Tuning a nanobody against a phage VRR-NUC domain

The target is a VRR-NUC domain containing protein from an uncultured Caudovirales phage. The binder is a 125-residue nanobody, numbered straight along its chain rather than by an antibody scheme. Every structure and outcome here is a computer prediction, untested by experiment.

Target sequence: MILERDIERYLVRRTIEHGGVAYKWVSPGRVGVADRIVLLPGGKVWFVELKTVKGRLSPWQKLFAAEMRRMGMNYIVLRSKEEVDQWFLDLTKT

Starting nanobody: QVQLQESGGGLVQAGGSLRLSCAASGRTISGYAMGWFRQAPGKEREFVAAISFSGVFTKYVDSVKGRFTISRDNSKNTVYLEMNSLKPEDTAVYYCGASFYGFGSAKDPDDYEYWGQGTQVTVSS

Computed backbone of the complex, before any changes:
Amino acid sequence: MILERDIERYLVRRTIEHGGVAYKWVSPGRVGVADRIVLLPGGKVWFVELKTVKGRLSPWQKLFAAEMRRMGMNYIVLRSKEEVDQWFLDLTKT
Amino acid sequence: QVQLQESGGGLVQAGGSLRLSCAASGRTISGYAMGWFRQAPGKEREFVAAISFSGVFTKYVDSVKGRFTISRDNSKNTVYLEMNSLKPEDTAVYYCGASFYGFGSAKDPDDYEYWGQGTQVTVSS
Repeated sequence: MILERDIERYLVRRTIEHGGVAYKWVSPGRVGVADRIVLLPGGKVWFVELKTVKGRLSPWQKLFAAEMRRMGMNYIVLRSKEEVDQWFLDLTKT
Repeated sequence: QVQLQESGGGLVQAGGSLRLSCAASGRTISGYAMGWFRQAPGKEREFVAAISFSGVFTKYVDSVKGRFTISRDNSKNTVYLEMNSLKPEDTAVYYCGASFYGFGSAKDPDDYEYWGQGTQVTVSS
């Protein structure tokens, strides 16, 4: 069984390997923000939500995602170590 | 906002081929995972294929593997579905969708924020 924390730890490590940093963050008075802000070389900023395979976004997390979409921000939900790897490959091919 | 418009549907004989296009406007779709779904009368919308935002990763429902190919051209803000070896069972309205949550969520129609109006595909025996 893979826990959400295990996926998050993997994301942090893979981000470092790609020359970036994945900061844990909070927004006082605002629930549902993404688990990590991932900063990558070239001025790239990603809001990353971690979930297990069966995990669902809470209503507050959905509202946060909708704000990011409205603002044109980079946002993704990652559900496994494989998806973290796929995401980094996807980024390098863009 | 993203507006999606499917085209390329029609009537085709079994064994034939069609190419569907999904043109996006309003915003570039380069940051979205894209999917094709289909709906036959009296049935729920069924996942067909999805593609990651760069196009590197794809997934398909088992019944279309080897026959259908999803692709995208982000410079044209367009997604395609090449359909070969068509069967009467493929008859449906085909919908293109855009998912902000990314490729890992692309099989679930509830994780799509934008949908086209659909294009009819009819496969005669």

The site spans two target helices, one carrying M68, R69 and R70 and the other Q86 through K93, along with strand residues W46, Y75 and V77. At the start, the nanobody's CDR2 loop lies against the second helix, CDR3 covers the first helix and the Y75 strand, and CDR1 reaches R69 and R70. All substitutions are in the nanobody, and each variant is compared with the parent sequence, the best design up to that point.

1. Do V56L and E113D compromise recognition of the target? No, predicted recognition improves. In CDR2, V56 rests against target K93, whereas the longer leucine meets L89, a natural hydrophobic partner. In CDR3, D113 keeps the glutamate's contact with target R69 and adds a salt bridge. Elsewhere, binder D111 pairs with target R79, and binder F53 loses a backbone hydrogen bond to target D90. Either substitution could explain the gain, and both carry forward.

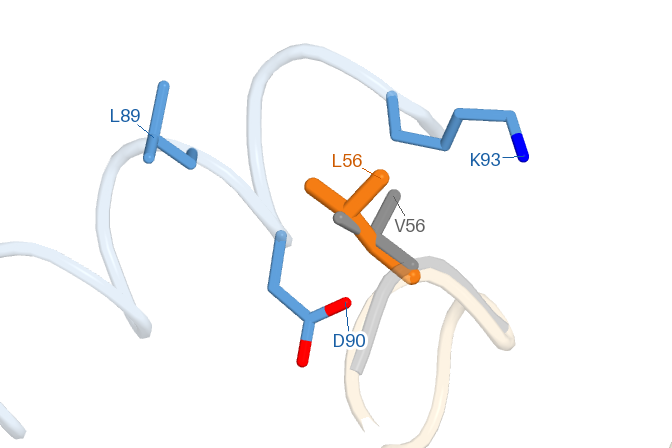
V56L near target L89, D90 and K93, with the old side chain in gray, the new one in orange and target residues in blue. These views use one predicted model apiece and draw its polar contacts as dashes; only those that persist from model to model count as bonds in the text.

2. Should F53W with L56G be avoided? Yes, predicted binding drops sharply, and the nanobody can no longer be placed reliably. In the parent, F53 nestles among target W46, W87, D90, L91 and T94. Tryptophan may be too large for that space, while glycine removes the side chain that touches target L89.

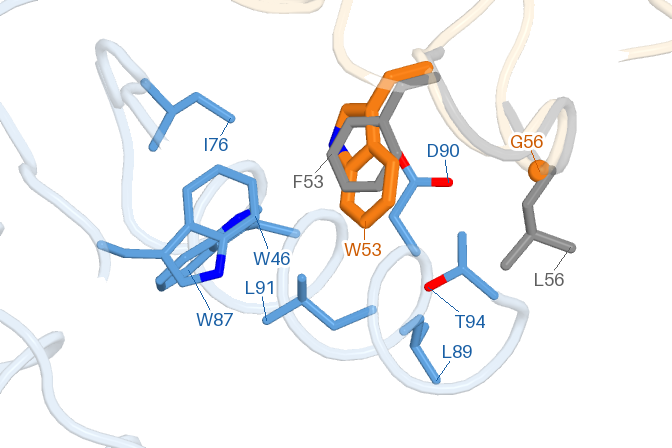
F53W and L56G overlaid on the parent's pose, near target W46, W87, L89 and D90.

3. How does the F57H, S99N variant stack up against the parent sequence? It comes out ahead on predicted binding and becomes the new parent. In CDR2, histidine preserves the phenylalanine's contacts with target Q86 and L89, and its polar ring adds a hydrogen bond to the Q86 backbone. CDR3 position 99 has no consistent contact either way, making H57 the likelier contributor. The D111 salt bridge and a backbone hydrogen bond from binder S54 to target D90 disappear.

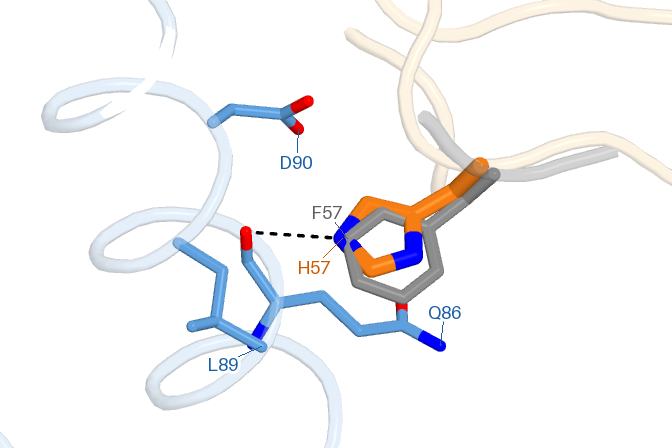
F57H beside target Q86, L89 and D90.

4. Do S52H and S54N compromise recognition? Yes, severely, according to a prediction that finds no dependable binding arrangement. Both CDR2 serines hydrogen-bond to target D90 in the parent. Histidine and asparagine can donate hydrogen bonds too, but their extra length may not suit such a close approach to the carboxylate.

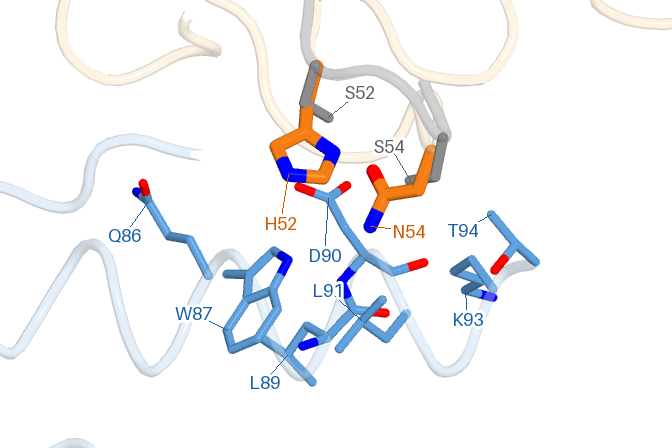
S52H and S54N overlaid on the parent's pose, around target L89, D90 and K93.

5. Is S52I with Y114T a pairing to avoid? Yes, modelled binding falls steeply and the placement becomes uncertain. Isoleucine cannot replace the S52 hydrogen bond to target D90. In CDR3, Y114 lies against target R69 and hydrogen-bonds to it, and threonine is probably too short for that role.

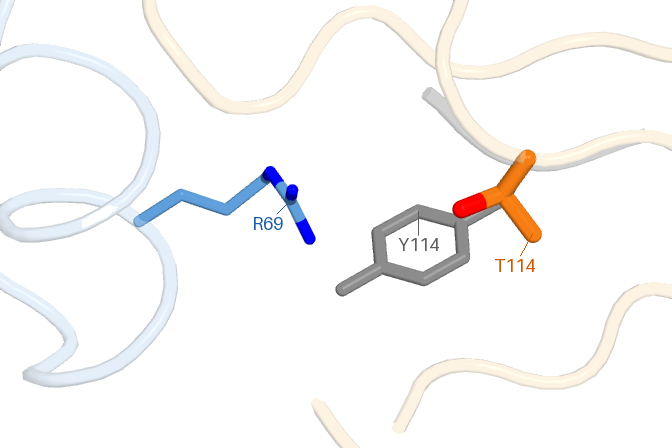
Y114T overlaid on the parent's pose, next to target R69.

6. Where does the S54H, Y101I variant stand against the parent? Far behind in predicted binding, with no trustworthy docking position. The parent's Y101, in CDR3, touches target L57, A65 and V77 and makes a backbone-to-backbone hydrogen bond with V77. Isoleucine is hydrophobic, but its branch near the backbone may fit poorly. Alternatively, the damage may come from histidine crowding target D90.

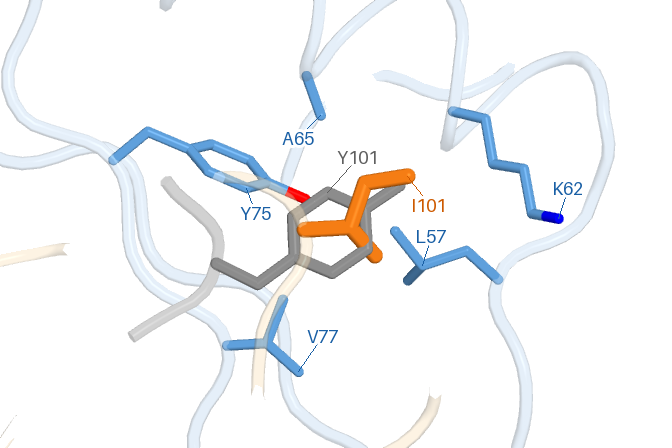
Y101I among target L57, A65, Y75 and V77.

7. Do G104E and D111L weaken recognition? Yes, the prediction is much worse and yields no reliable complex. In CDR3, G104 only grazes target R79 and E83, and D111 has no lasting contact, so the existing contacts explain little. A glutamate at 104 might repel target E83 or disturb a loop shape that needs glycine.

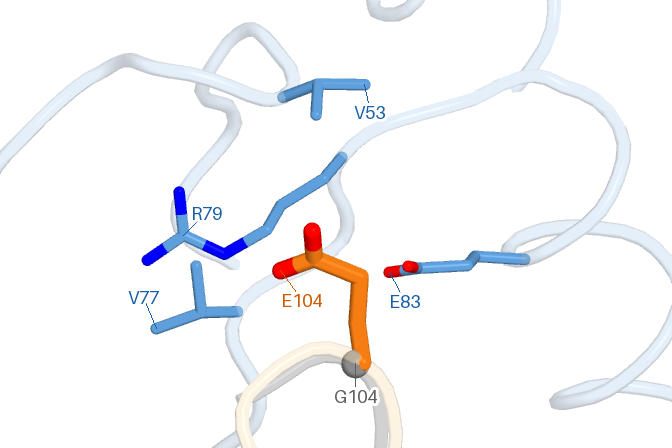
G104E overlaid on the parent's pose, near target R79 and E83.

8. Should R27K with S54K be avoided? Yes, predicted binding drops. In CDR1, lysine keeps the arginine's hydrogen bond to the target R69 backbone and also reaches that of R70. K54 gives up serine's side-chain bond to target D90, instead making backbone-mediated bonds with D90, L91 and K93. Meanwhile, binder F53 and L56 gain backbone bonds to D90, but F53 loses its packing against D90 and T94. The new bonds apparently do not repay the disturbed fit.

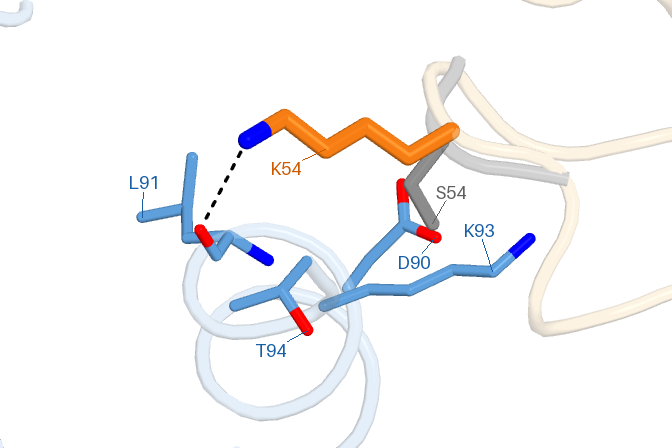
S54K beside target D90, L91, K93 and T94.

9. How does the Y101E, S105E variant compare with the parent? It trails badly in predicted binding and has no well-defined position. Y101E would put a charge on the hydrophobic patch of target L57, A65 and V77, which is probably costly. S105E replaces a CDR3 serine that hydrogen-bonds to target R79. Glutamate could pair with that arginine in principle, but there is no sign of a rescue.

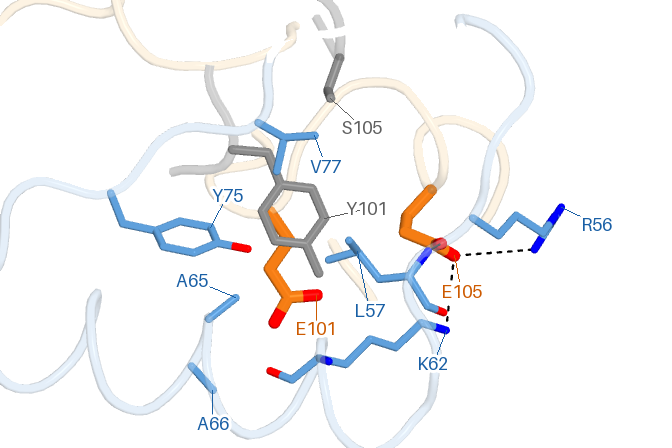
Y101E and S105E, with target R56, L57, A65, Y75 and V77.

10. Do F53Y and Y114F compromise recognition? Yes, predicted recognition suffers greatly, though the change amounts to one hydroxyl added and another removed. Y53 still touches target W46, D90 and T94 but loses W87, suggesting that the polar tip keeps the ring from seating fully. F114 stays against target R69 without the hydrogen bond. This variant cannot separate the two effects.

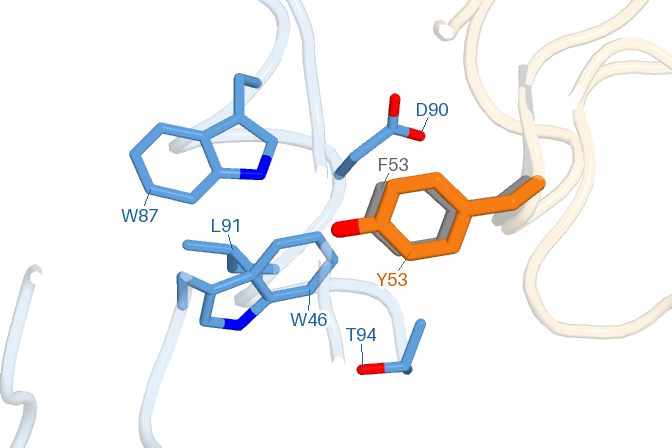
F53Y among target W46, W87, D90 and T94.

11. Should F103L with D111T be avoided? No, it boosts predicted binding, and both CDR3 substitutions join the parent sequence. F103 only brushes target Q86, and neither L103 nor either residue at 111 holds a contact. The visible change is in binder H57, whose hydrogen bond moves from the target Q86 backbone to D90. The benefit may be indirect, and the contacts do not reveal which substitution supplies it.

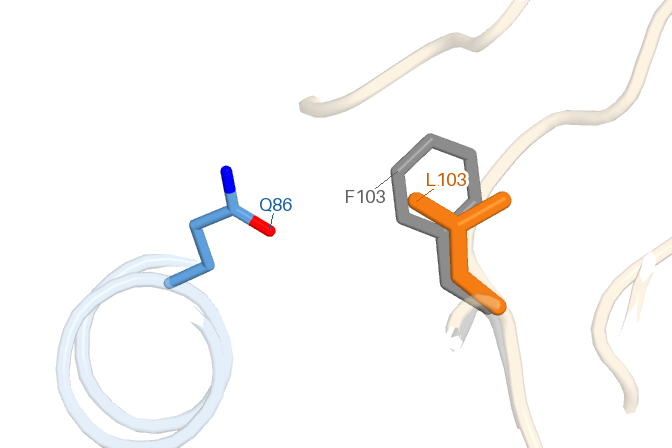
F103L near target Q86.

12. How does the F53Y, D113P variant stack up? Far behind the parent, with a predicted complex too uncertain to interpret. Tyrosine again brings a hydroxyl to the largely hydrophobic pocket by target W46 and W87. Proline removes the D113 salt bridge to target R69 and constrains the CDR3 backbone. A second poor result with F53Y casts suspicion on it, though it is never tested alone.

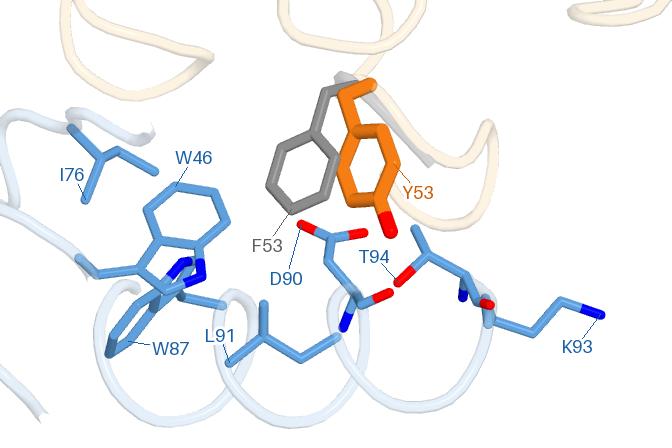
F53Y overlaid on the parent's pose, near target W46, W87, D90 and L91.

13. Do Y101L and K107L compromise recognition? No, computed recognition improves, and this becomes the parent. L101 retains target L57 and V77, trades A65 for Y75, and keeps the backbone hydrogen bond with V77. The patch therefore seems not to require an aromatic ring, and leucine branches farther from the backbone than the isoleucine of variant 6. Position 107 has no persistent contact before or after, while binder G104 gains a backbone hydrogen bond to target R79.

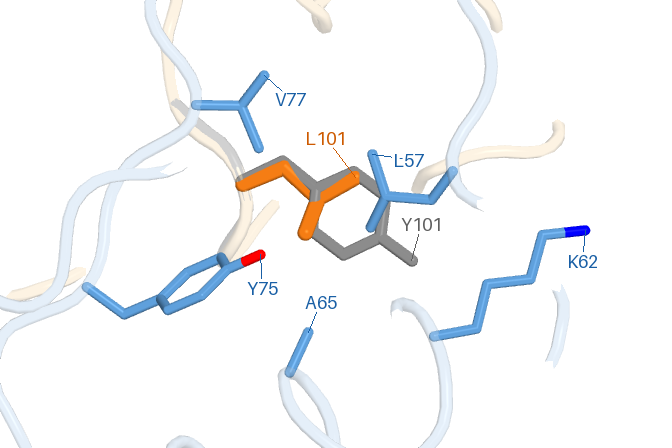
Y101L against target L57, A65, Y75 and V77.

14. Are S54N and D113E best avoided together? Yes, predicted binding plunges and no convincing arrangement remains. The parent's S54 hydrogen-bonds to target D90 and touches K93, while D113 forms the salt bridge with target R69. The starting design accommodates E113, and S54N also features in the poor variant 4, so asparagine is the stronger suspect.

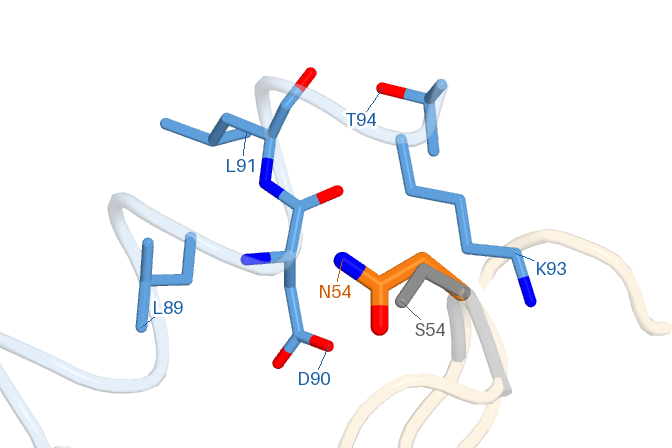
S54N overlaid on the parent's pose, beside target D90, L91 and K93.

15. How does the S54R, F100W variant measure up? It lands far behind the parent on modelled binding, without a credible placement. Arginine offers a charge complementary to target D90, but it is much longer than serine and would sit near the positive K93. In CDR3, F100 fits against target M68, R69 and Y75, where tryptophan may be too bulky.

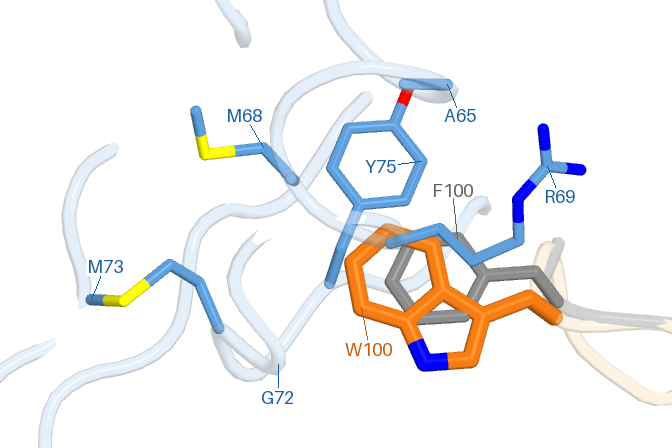
F100W among target M68, R69, M73 and Y75.

16. Do F53W and H57R impair recognition? Yes, heavily: the prediction cannot settle on how the proteins meet. As in variant 2, tryptophan may overfill the space beside target W46 and W87. H57R also swaps a compact ring, which touches target Q86 and L89 and hydrogen-bonds to D90, for a long, flexible chain that may not manage both jobs.

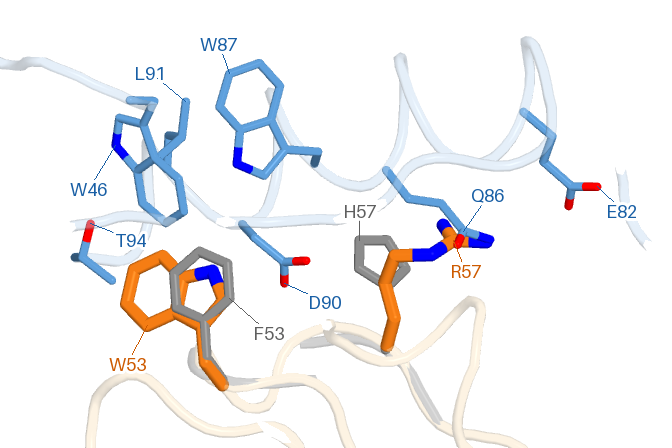
F53W and H57R overlaid on the parent's pose, near target W46, Q86, W87 and D90.

17. Should R27N with Y114W be avoided? Not necessarily; predicted binding is about the same, and the parent stays. The shorter N27 loses the hydrogen bonds to the backbones of target R69 and R70. W114 still lies against R69 but lacks tyrosine's hydrogen bond. These bonds may be dispensable, or the larger ring may compensate. Either way, the result hints that F53Y does much of the harm in variant 10.

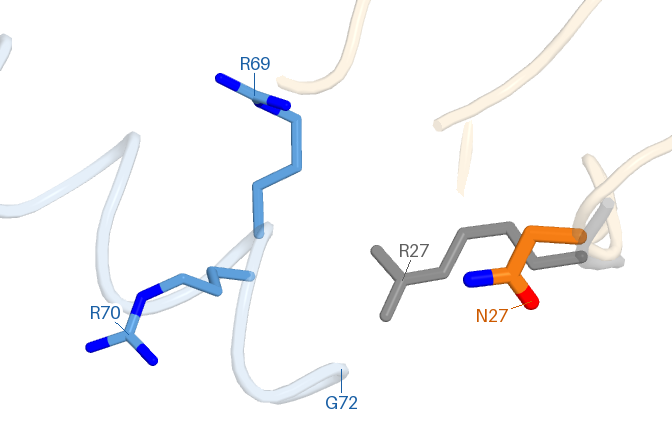
R27N near target R69, R70 and G72.

18. Where does the F100H, G104E variant stand? Far behind the parent in predicted binding, with its position unresolved. Histidine is smaller and more polar than F100, likely a poorer match for target M68 and Y75. G104E again adds bulk and charge, at a glycine whose backbone now hydrogen-bonds to target R79. Either could be responsible.

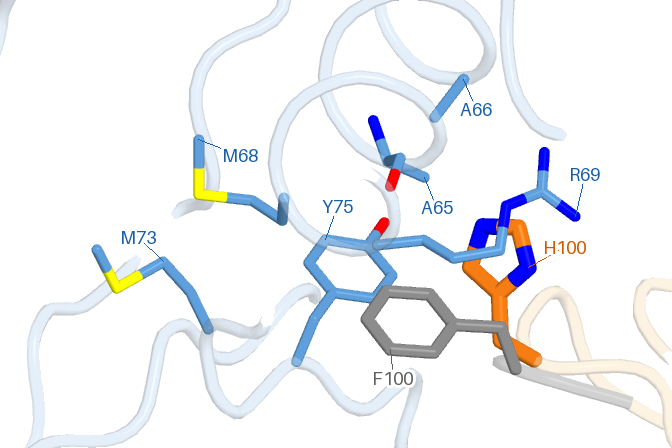
F100H beside target M68, R69 and Y75.

19. Do R27D and K59H compromise recognition? Yes, predicted recognition is far poorer, and the nanobody docks differently. D27 loses the bonds to the target R69 and R70 backbones, and H59 in CDR2 loses lysine's faint contact with target E83. Since variant 17 sheds the same R27 bonds harmlessly, their loss alone seems insufficient. The shift toward negative charge may matter, but the contacts leave the cause open.

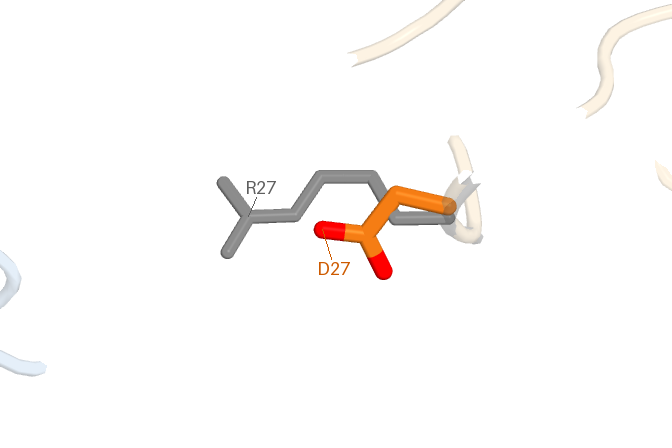
R27D, with the parent laid onto the new pose and no target residue close enough to draw.

The best design is variant 13, which carries V56L, F57H, S99N, Y101L, F103L, K107L, D111T and E113D. It is predicted to bind far better than the starting nanobody, with a confidently modelled interface.

Final nanobody: QVQLQESGGGLVQAGGSLRLSCAASGRTISGYAMGWFRQAPGKEREFVAAISFSGLHTKYVDSVKGRFTISRDNSKNTVYLEMNSLKPEDTAVYYCGANFLGLGSALDPDTYDYWGQGTQVTVSS

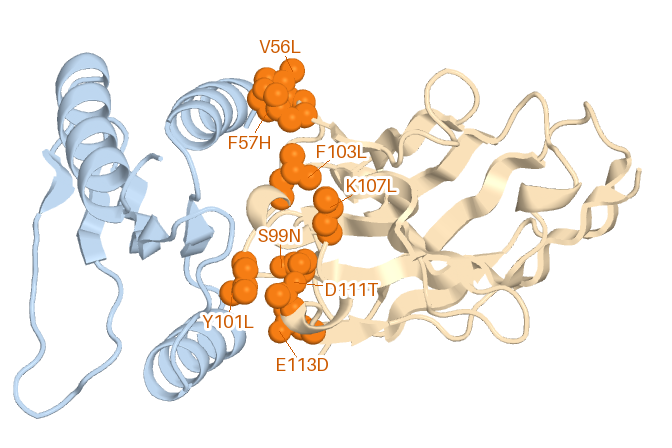
The final complex, with the target in pale blue, the nanobody in pale orange and side chains that differ from the start as orange spheres.

So what does this target want? Because substitutions come in pairs, single-position preferences are inferences. In CDR2, the predictions favor small hydroxyl side chains at 52 and 54 and a histidine at 57, all hydrogen-bonding to target D90. They also favor phenylalanine at 53 against target W46 and W87, and leucine at 56 against target L89.

In CDR3, they favor phenylalanine at 100 against target M68 and Y75, and leucine at 101 against target L57, Y75 and V77, its backbone paired with V77. Binder G104 and S105 hold target R79. Target R69 is best served by aspartate at 113 and a large aromatic at 114, with binder Y32 and R27 alongside, although R27 appears replaceable by asparagine.

The predictions disfavor variants that enlarge either CDR2 serine, replace F53 or F100 with the other aromatics tried, put isoleucine at 101, or introduce an acid at 27, 101 or 104. Matching size and shape appears to count for more here than simply adding hydrogen bonds or opposite charges.